Designing an antibody against a Cro/CI family regulator

The surface this antibody covers, on a Cro/CI family transcriptional regulator, joins a helical face to neighbouring strands and an acidic turn. It mixes hydrophobic side chains with charged ones.

The target sequence is: MTQRLKLKDYADRFGQTKAASDLGVYQSAIFKAINSKRNITVTVHEDGSVSAEELKPFPSNRRDSQAA

The starting antibody Fv is: VH: QVQLVQSGAEVKKPGSSVKVSCKASGGTLHLYFVHWVRQAPGQGLEWIGRIFQEFGWINYNQKFKGRATITADKSTSTAYMELSSLRSEDTAVYYCARIENGRGYTFGYWGQGTLVTVSS VL: QIQLTQSPSSLSASVGDRVTITCSASSSVKYIYWYQQKPGKAPKAWIYYTDKLESGVPSRFSGSGSGTDYTLTISSLQPEDFATYYCQQYEGATATFGGGTKVEIK

Folding the sequences together gives this model.
Amino acid sequence: MTQRLKLKDYADRFGQTKAASDLGVYQSAIFKAINSKRNITVTVHEDGSVSAEELKPFPSNRRDSQAA
Amino acid sequence: QVQLVQSGAEVKKPGSSVKVSCKASGGTLHLYFVHWVRQAPGQGLEWIGRIFQEFGWINYNQKFKGRATITADKSTSTAYMELSSLRSEDTAVYYCARIENGRGYTFGYWGQGTLVTVSS
Amino acid sequence: QIQLTQSPSSLSASVGDRVTITCSASSSVKYIYWYQQKPGKAPKAWIYYTDKLESGVPSRFSGSGSGTDYTLTISSLQPEDFATYYCQQYEGATATFGGGTKVEIK
Repeated sequence: MTQRLKLKDYADRFGQTKAASDLGVYQSAIFKAINSKRNITVTVHEDGSVSAEELKPFPSNRRDSQAA
Repeated sequence: QVQLVQSGAEVKKPGSSVKVSCKASGGTLHLYFVHWVRQAPGQGLEWIGRIFQEFGWINYNQKFKGRATITADKSTSTAYMELSSLRSEDTAVYYCARIENGRGYTFGYWGQGTLVTVSS
Repeated sequence: QIQLTQSPSSLSASVGDRVTITCSASSSVKYIYWYQQKPGKAPKAWIYYTDKLESGVPSRFSGSGSGTDYTLTISSLQPEDFATYYCQQYEGATATFGGGTKVEIK
């Protein structure tokens, strides 16, 4: 069974430092992604690995995606 | 670095139960998979089960299902493994281990082990 | 439940020898993990994802394999490599270990 969370919810629950480590990025990238309200879903796999995917509108230059 | 500190050695009679504890430094054990592994004297490693407390995920080696109970306490950052209906064959060192991030199913952190001796 | 068979169960070799330990799975697995254990100590993670060395593991160690057949190789055996080596797999939220291979140095 997997567990799926929005990035903000994952970071609130697990901490931004652990979220960054789990996803292989700097903590600043987590902070920026959350503040920009990027549509990122984090998956915790039953094997303990953590992955994420981002849903982006097409085209990617929508007004609200550029407001950050 | 996380340290896993286990409860002390125990001597038990056949038919009784034992509960081994595993306390993690840093207070965040509930955010990781915690595994229990045992090793009988002169023998290999045998996986007992795992817990991921934050999501309530618990899985057992079928050999121990019905006898092993794995639990955890978030407030004390402690995991527990209880084995019931003990037999002489259950004499072993019992280890807790935590998954190492980014390394798949790697047990990167191990407790010091708890010797459980079952004798009449 | 997937069974792992290690071969040999023990071996004795000289410093400088090339040593190969095998781990055979009863059905296909994605990855094998290796542990080194010295007497009286907890196991140490040694190789992960089949072929990646843990931090601090000497480059004389290597891992390989796929499907059901995996190996750990020591290219030039050193006295500090005396230990028992275990393979491990983890499929379907359950783990199993191989029976171990004891390496003795002459």

All structures and binding outcomes here come from prediction, and none is measured. Numbering runs sequentially along each chain, not by an antibody scheme. Binder residues are marked heavy or light, and all others belong to the target. Each candidate is compared with the parent sequence, the best design so far.

Heavy tryptophan 57 to valine and light alanine 93 to arginine, placed in the parent sequence, shift predicted binding very unfavorably. Heavy Trp57 lies across Met1 to Gln3 and Val44 to Glu46, while light Ala93 only grazes Glu46. The candidate has no reliable modelled complex. Valine is probably too small for that patch, though the arginine may contribute.

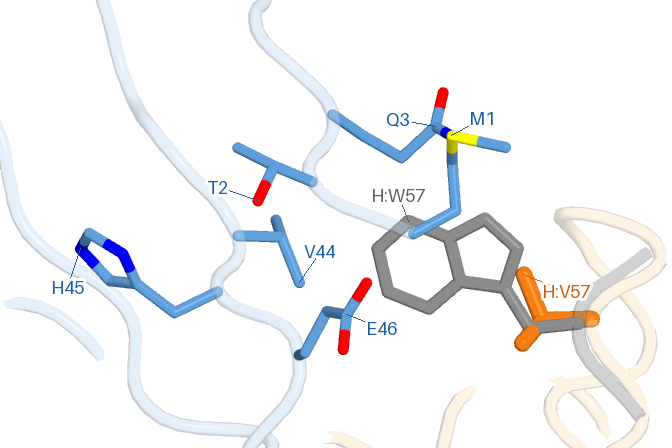
Heavy tryptophan 57 to valine near Met1 to Gln3 and Val44 to Glu46, with the old side chain gray, the new one orange and the target blue. Only one of the repeated predictions is pictured each time, with dashes for its possible hydrogen bonds; the discussion ignores those that don't recur across predictions.

With heavy asparagine 101 to arginine and heavy tyrosine 105 to tryptophan, predicted binding suffers greatly. Heavy Asn101 brushes Lys18, Ser21 and Asp22, and heavy Tyr105 hydrogen-bonds to Asp47. The larger replacements may crowd the interface, but their placement is uncertain.

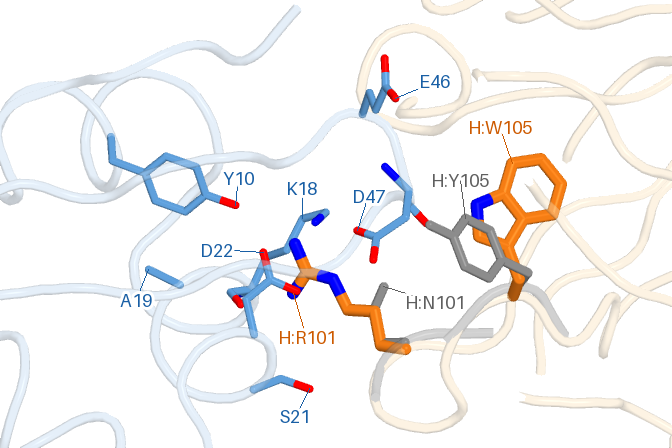
Heavy asparagine 101 to arginine and tyrosine 105 to tryptophan, overlaid on the parent pose near Ser21, Asp22 and Asp47.

Swapping heavy arginine 50 to valine and heavy tryptophan 57 to aspartate leaves a much weaker predicted binder. No dependable pose emerges. The swaps remove the arginine's hydrogen bond to the Glu46 backbone and put a negative charge where the ring meets that acidic residue; either could be costly.

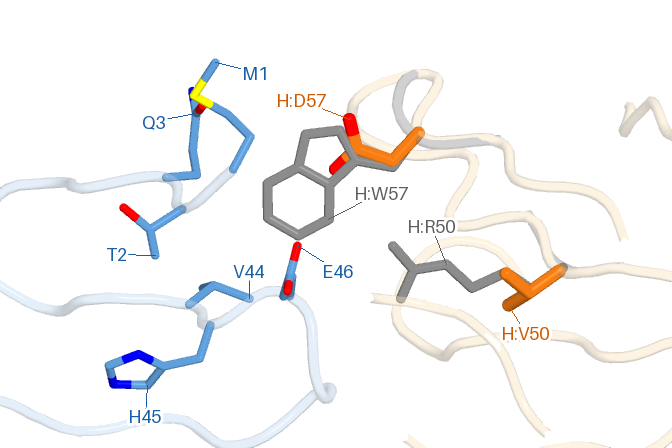
Heavy arginine 50 to valine and tryptophan 57 to aspartate, overlaid on the parent pose near Met1 and Val44 to Glu46.

Compared with the parent sequence, the candidate carrying heavy tyrosine 105 to leucine and light tyrosine 90 to isoleucine shows a large gain in predicted affinity. Heavy Leu105 gives up the hydrogen bond to Asp47 but rests along Asp47, Gly48 and Ser49, while light Ile90 keeps the Asp47 contact. A better fit to the turn is plausible, although neither swap is tested alone. Both carry forward.

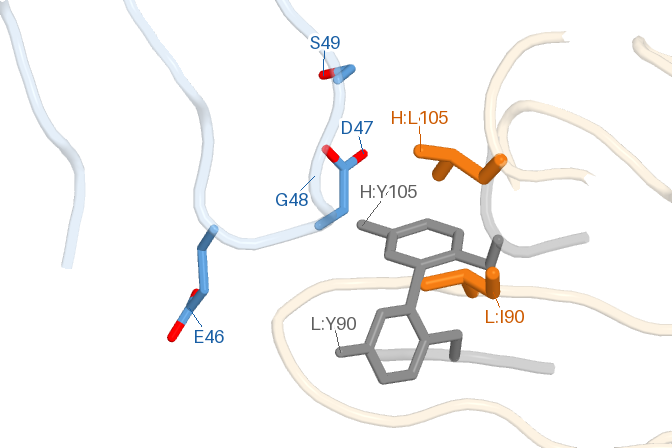
Heavy tyrosine 105 to leucine and light tyrosine 90 to isoleucine beside Glu46 to Ser49.

Under heavy glutamate 54 to glutamine and heavy leucine 105 to asparagine, interaction is expected to be strongly disfavored. The antibody can no longer be placed with confidence. Glutamine lacks the charge for the salt bridge to Arg13, and polar asparagine may replace leucine poorly against the turn.

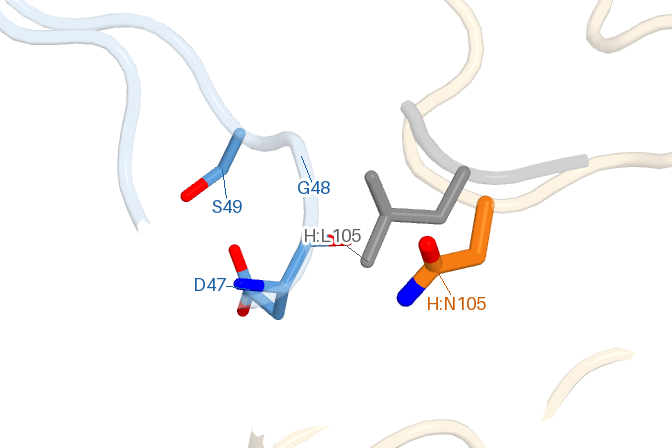
Heavy leucine 105 to asparagine, overlaid on the parent pose near Asp47, Gly48 and Ser49.

Next come heavy glycine 102 to leucine and light isoleucine 90 back to tyrosine. Predicted affinity improves. The backbone hydrogen bond from heavy position 102 moves from Ser21 to Asp22, and the new side chain meets Asp22, Val44 and Val50. Heavy Asn101 now bonds to Ser21, while light Tyr90 only skims Asp47. The gain may reflect a resettling of the whole CDR-H3 loop. Both swaps are kept.

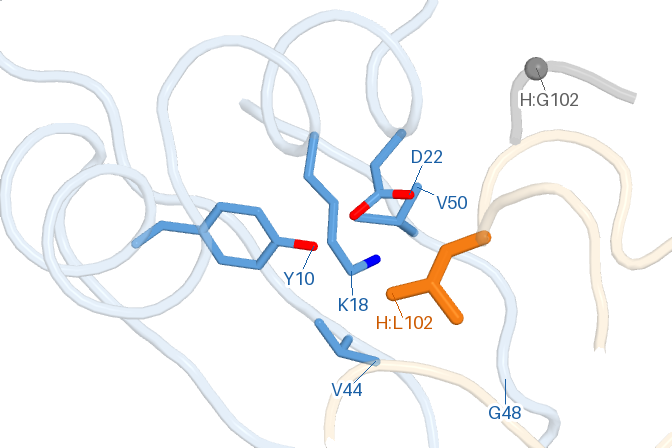
Heavy glycine 102 to leucine near Asp22, Val44 and Val50, with the parent overlaid on the new pose.

Heavy asparagine 101 to serine and heavy arginine 103 to phenylalanine shift modelled binding very unfavorably. Heavy Ser101 loses hold of Ser21, and heavy position 103 leaves Asp22 and Gly24 for Phe14, Val44 and Gly48. Heavy Arg50 also loses a bond to the Asp47 backbone. The trouble may lie in this rearrangement more than in either residue itself.

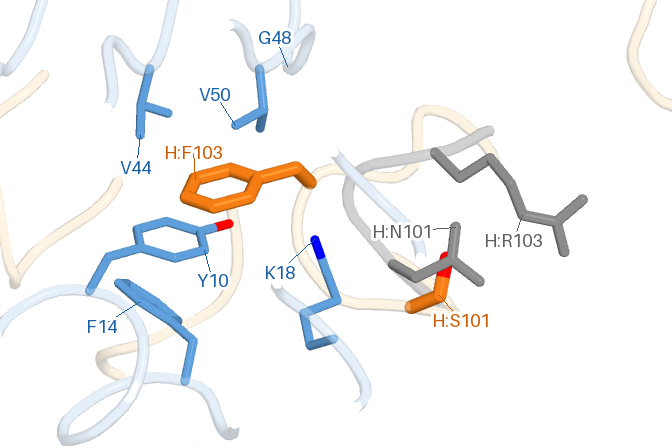
Heavy asparagine 101 to serine and arginine 103 to phenylalanine near Phe14, Val44 and Gly48, with the parent overlaid on the new pose.

With heavy phenylalanine 33 to isoleucine and heavy arginine 103 to phenylalanine, predicted binding improves. This time heavy Phe103 stays by Asp22 and Gly24, adding contact with Leu23 and a hydrogen bond between its backbone and that of Asp22. Heavy Ile33 largely withdraws from Gly48, and light Tyr90 gains a bond to the Asp47 backbone. The effect of the new phenylalanine apparently depends on its neighbours. Both swaps join the parent sequence.

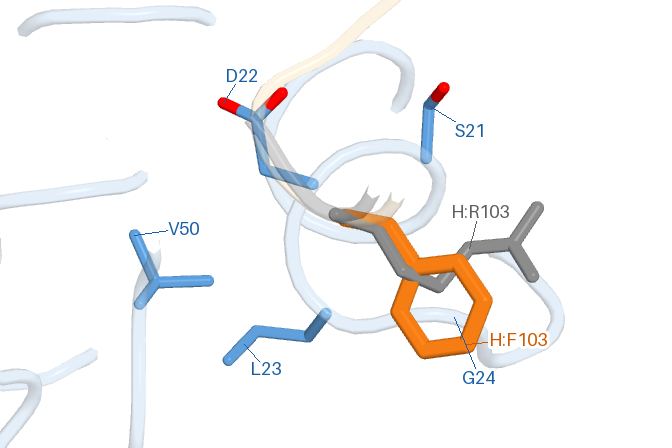
Heavy arginine 103 to phenylalanine beside Asp22, Leu23 and Gly24.

Swapping heavy asparagine 101 to serine and heavy leucine 102 to glycine leaves an about equally good predicted binder. Heavy Ser101 touches Ser21 without the former hydrogen bond. Heavy Gly102 loses the leucine's packing but keeps the bond to Asp22 and adds one to the Val50 backbone, which may compensate. The parent sequence stays.

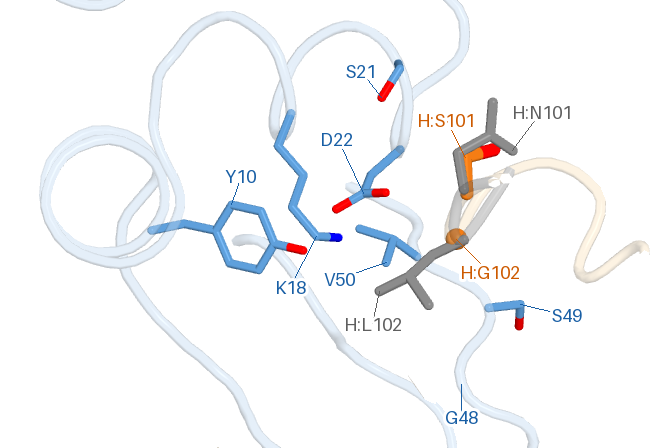
Heavy asparagine 101 to serine and leucine 102 to glycine near Ser21, Asp22 and Val50.

Relative to the parent sequence, the candidate with heavy asparagine 101 to serine and heavy leucine 105 to glycine loses predicted affinity. Glycine has no side chain to lay along Asp47 to Ser49. Heavy Ser101 moves from Ser21 to Asp22 and Val50, and heavy Leu102 lets go of Asp22, suggesting a less well anchored loop.

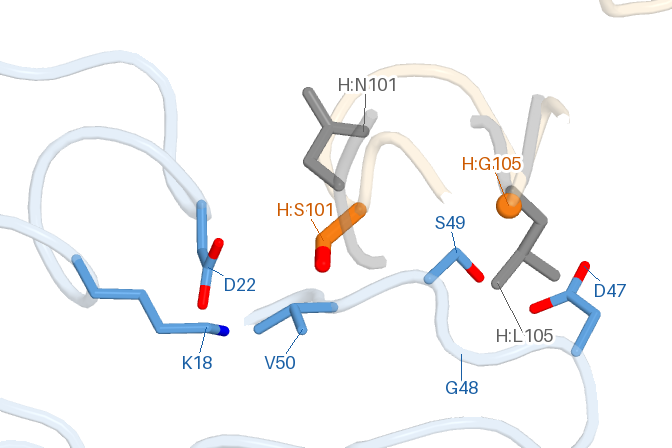
Heavy asparagine 101 to serine and leucine 105 to glycine near Asp22 and Asp47 to Val50, with the parent overlaid on the new pose.

Under heavy tyrosine 32 to glutamine and heavy tryptophan 57 to asparagine, interaction is expected to be strongly disfavored. One ring lies against Lys18 and the other spans the strands. Smaller amides probably cannot replace those surfaces, though the new complex is too uncertain to read.

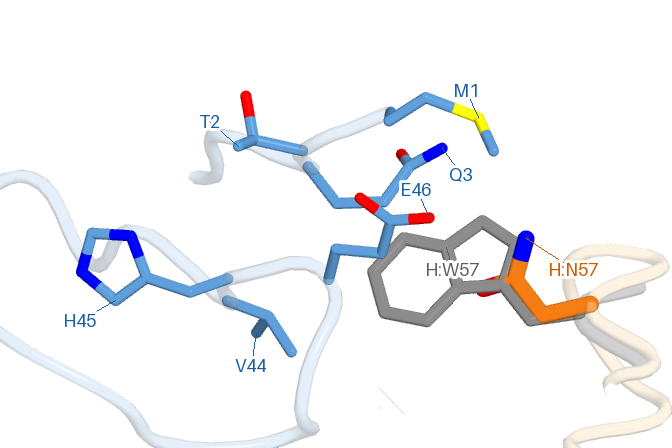
Heavy tryptophan 57 to asparagine, overlaid on the parent pose near Met1 to Gln3 and Val44 to Glu46.

Now take heavy leucine 31 to serine and heavy tryptophan 57 to phenylalanine. Predicted affinity worsens. Heavy Ser31 preserves the contacts with Phe14 and Lys18, but heavy Phe57 reaches only Met1 and Glu46. This suggests that ring size matters, although the swaps are not separated.

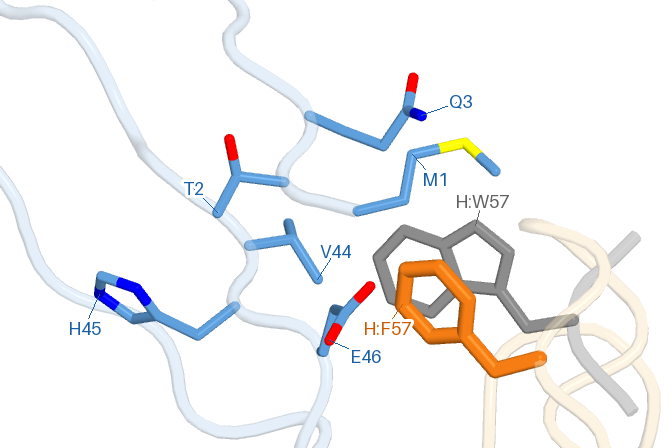
Heavy tryptophan 57 to phenylalanine near Met1 to Gln3 and Val44 to Glu46.

Heavy glutamate 100 to lysine and light alanine 93 to serine leave predicted binding about where it is. Heavy position 100 has no lasting target contact with either charge, which probably explains its tolerance. Light position 93 merely loosens its touch on Glu46. Neither swap is kept.

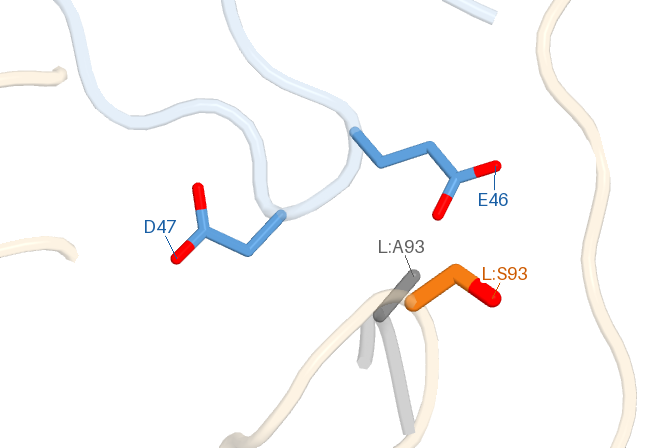
Light alanine 93 to serine beside Glu46 and Asp47.

With heavy tyrosine 32 to leucine and heavy asparagine 59 to aspartate, predicted binding suffers greatly. No trustworthy pose remains. Losing the ring against Lys18 may matter. Heavy Asn59 makes no persistent contact, so contacts cannot explain any part played by the aspartate.

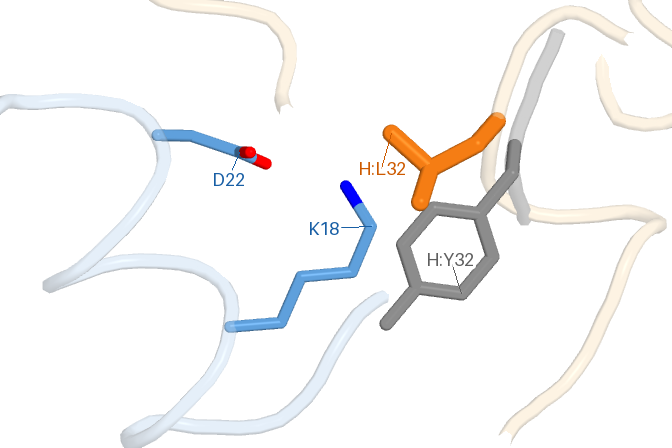
Heavy tyrosine 32 to leucine near Lys18 and Asp22.

Swapping heavy leucine 31 to phenylalanine and heavy glutamate 54 to aspartate leaves a weaker predicted binder. Heavy Phe31 keeps the leucine's contacts. The shorter heavy Asp54 retains the salt bridge but no longer lies against Arg13, and heavy Phe52 loses Phe14. Charge alone seems insufficient to preserve the fit.

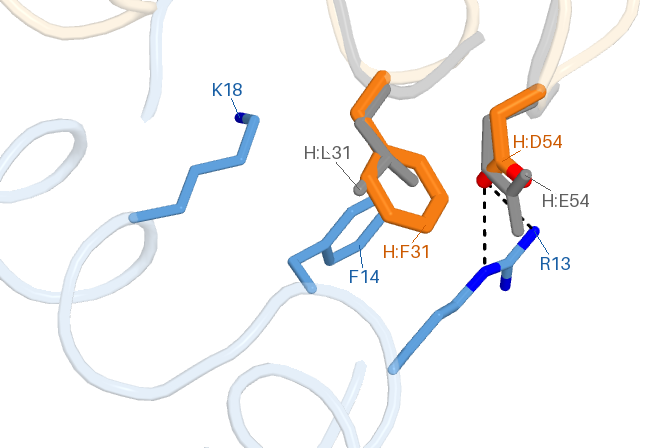
Heavy leucine 31 to phenylalanine and glutamate 54 to aspartate near Arg13, Phe14 and Lys18.

Compared with the parent sequence, the candidate carrying heavy asparagine 101 to serine and heavy leucine 105 to proline shows a loss of predicted affinity. Heavy Ser101 bonds to Asp22 instead of Ser21. Heavy Pro105 keeps Asp47 but loses Gly48 and Ser49, so poorer coverage of the turn is a likely cause.

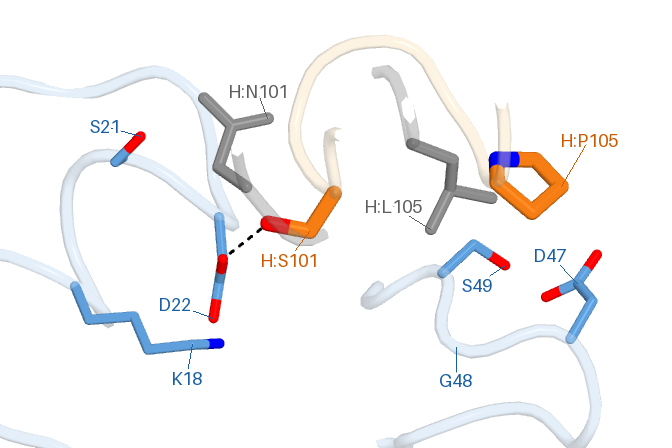
Heavy asparagine 101 to serine and leucine 105 to proline near Ser21, Asp22 and Asp47 to Ser49.

The best design overall carries four heavy chain swaps: phenylalanine 33 to isoleucine, glycine 102 to leucine, arginine 103 to phenylalanine and tyrosine 105 to leucine. It is predicted to bind far better than the start, with a confidently modelled interface.

Its sequence is: VH: QVQLVQSGAEVKKPGSSVKVSCKASGGTLHLYIVHWVRQAPGQGLEWIGRIFQEFGWINYNQKFKGRATITADKSTSTAYMELSSLRSEDTAVYYCARIENLFGLTFGYWGQGTLVTVSS VL: QIQLTQSPSSLSASVGDRVTITCSASSSVKYIYWYQQKPGKAPKAWIYYTDKLESGVPSRFSGSGSGTDYTLTISSLQPEDFATYYCQQYEGATATFGGGTKVEIK

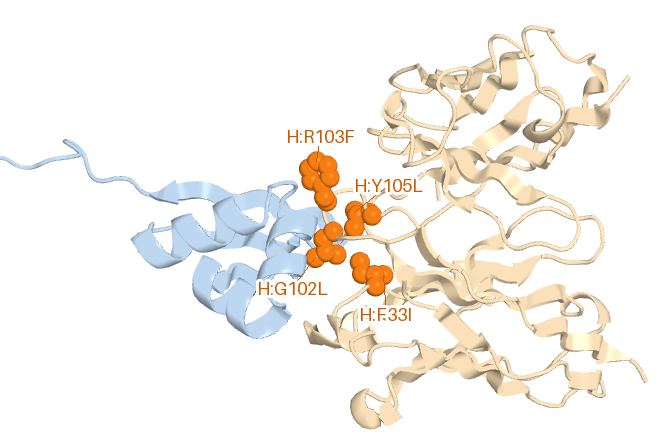
The final complex, with the target pale blue, the binder pale orange and side chains that differ from the start as orange spheres.

Because swaps come in pairs, preferences at single positions are inferences. The predictions favor a broad tryptophan at heavy 57 across the strands, tyrosine at heavy 32 against Lys18, and glutamate at heavy 54 reaching Arg13. Heavy Leu31, heavy Phe52 and heavy Phe55 gather around Phe14, while heavy Arg50 and light Tyr90 bond to the backbone of the acidic turn.

In CDR-H3, the predictions favor leucine at heavy 105 along Asp47 to Ser49, backbone hydrogen bonds to Asp22 from heavy 102 and 103, and phenylalanine at heavy 103 when accompanied by heavy Ile33. They disfavor shrinking heavy 57, removing the ring at heavy 32, shortening or neutralizing heavy 54, and placing aromatic, polar, glycine or proline residues at heavy 105.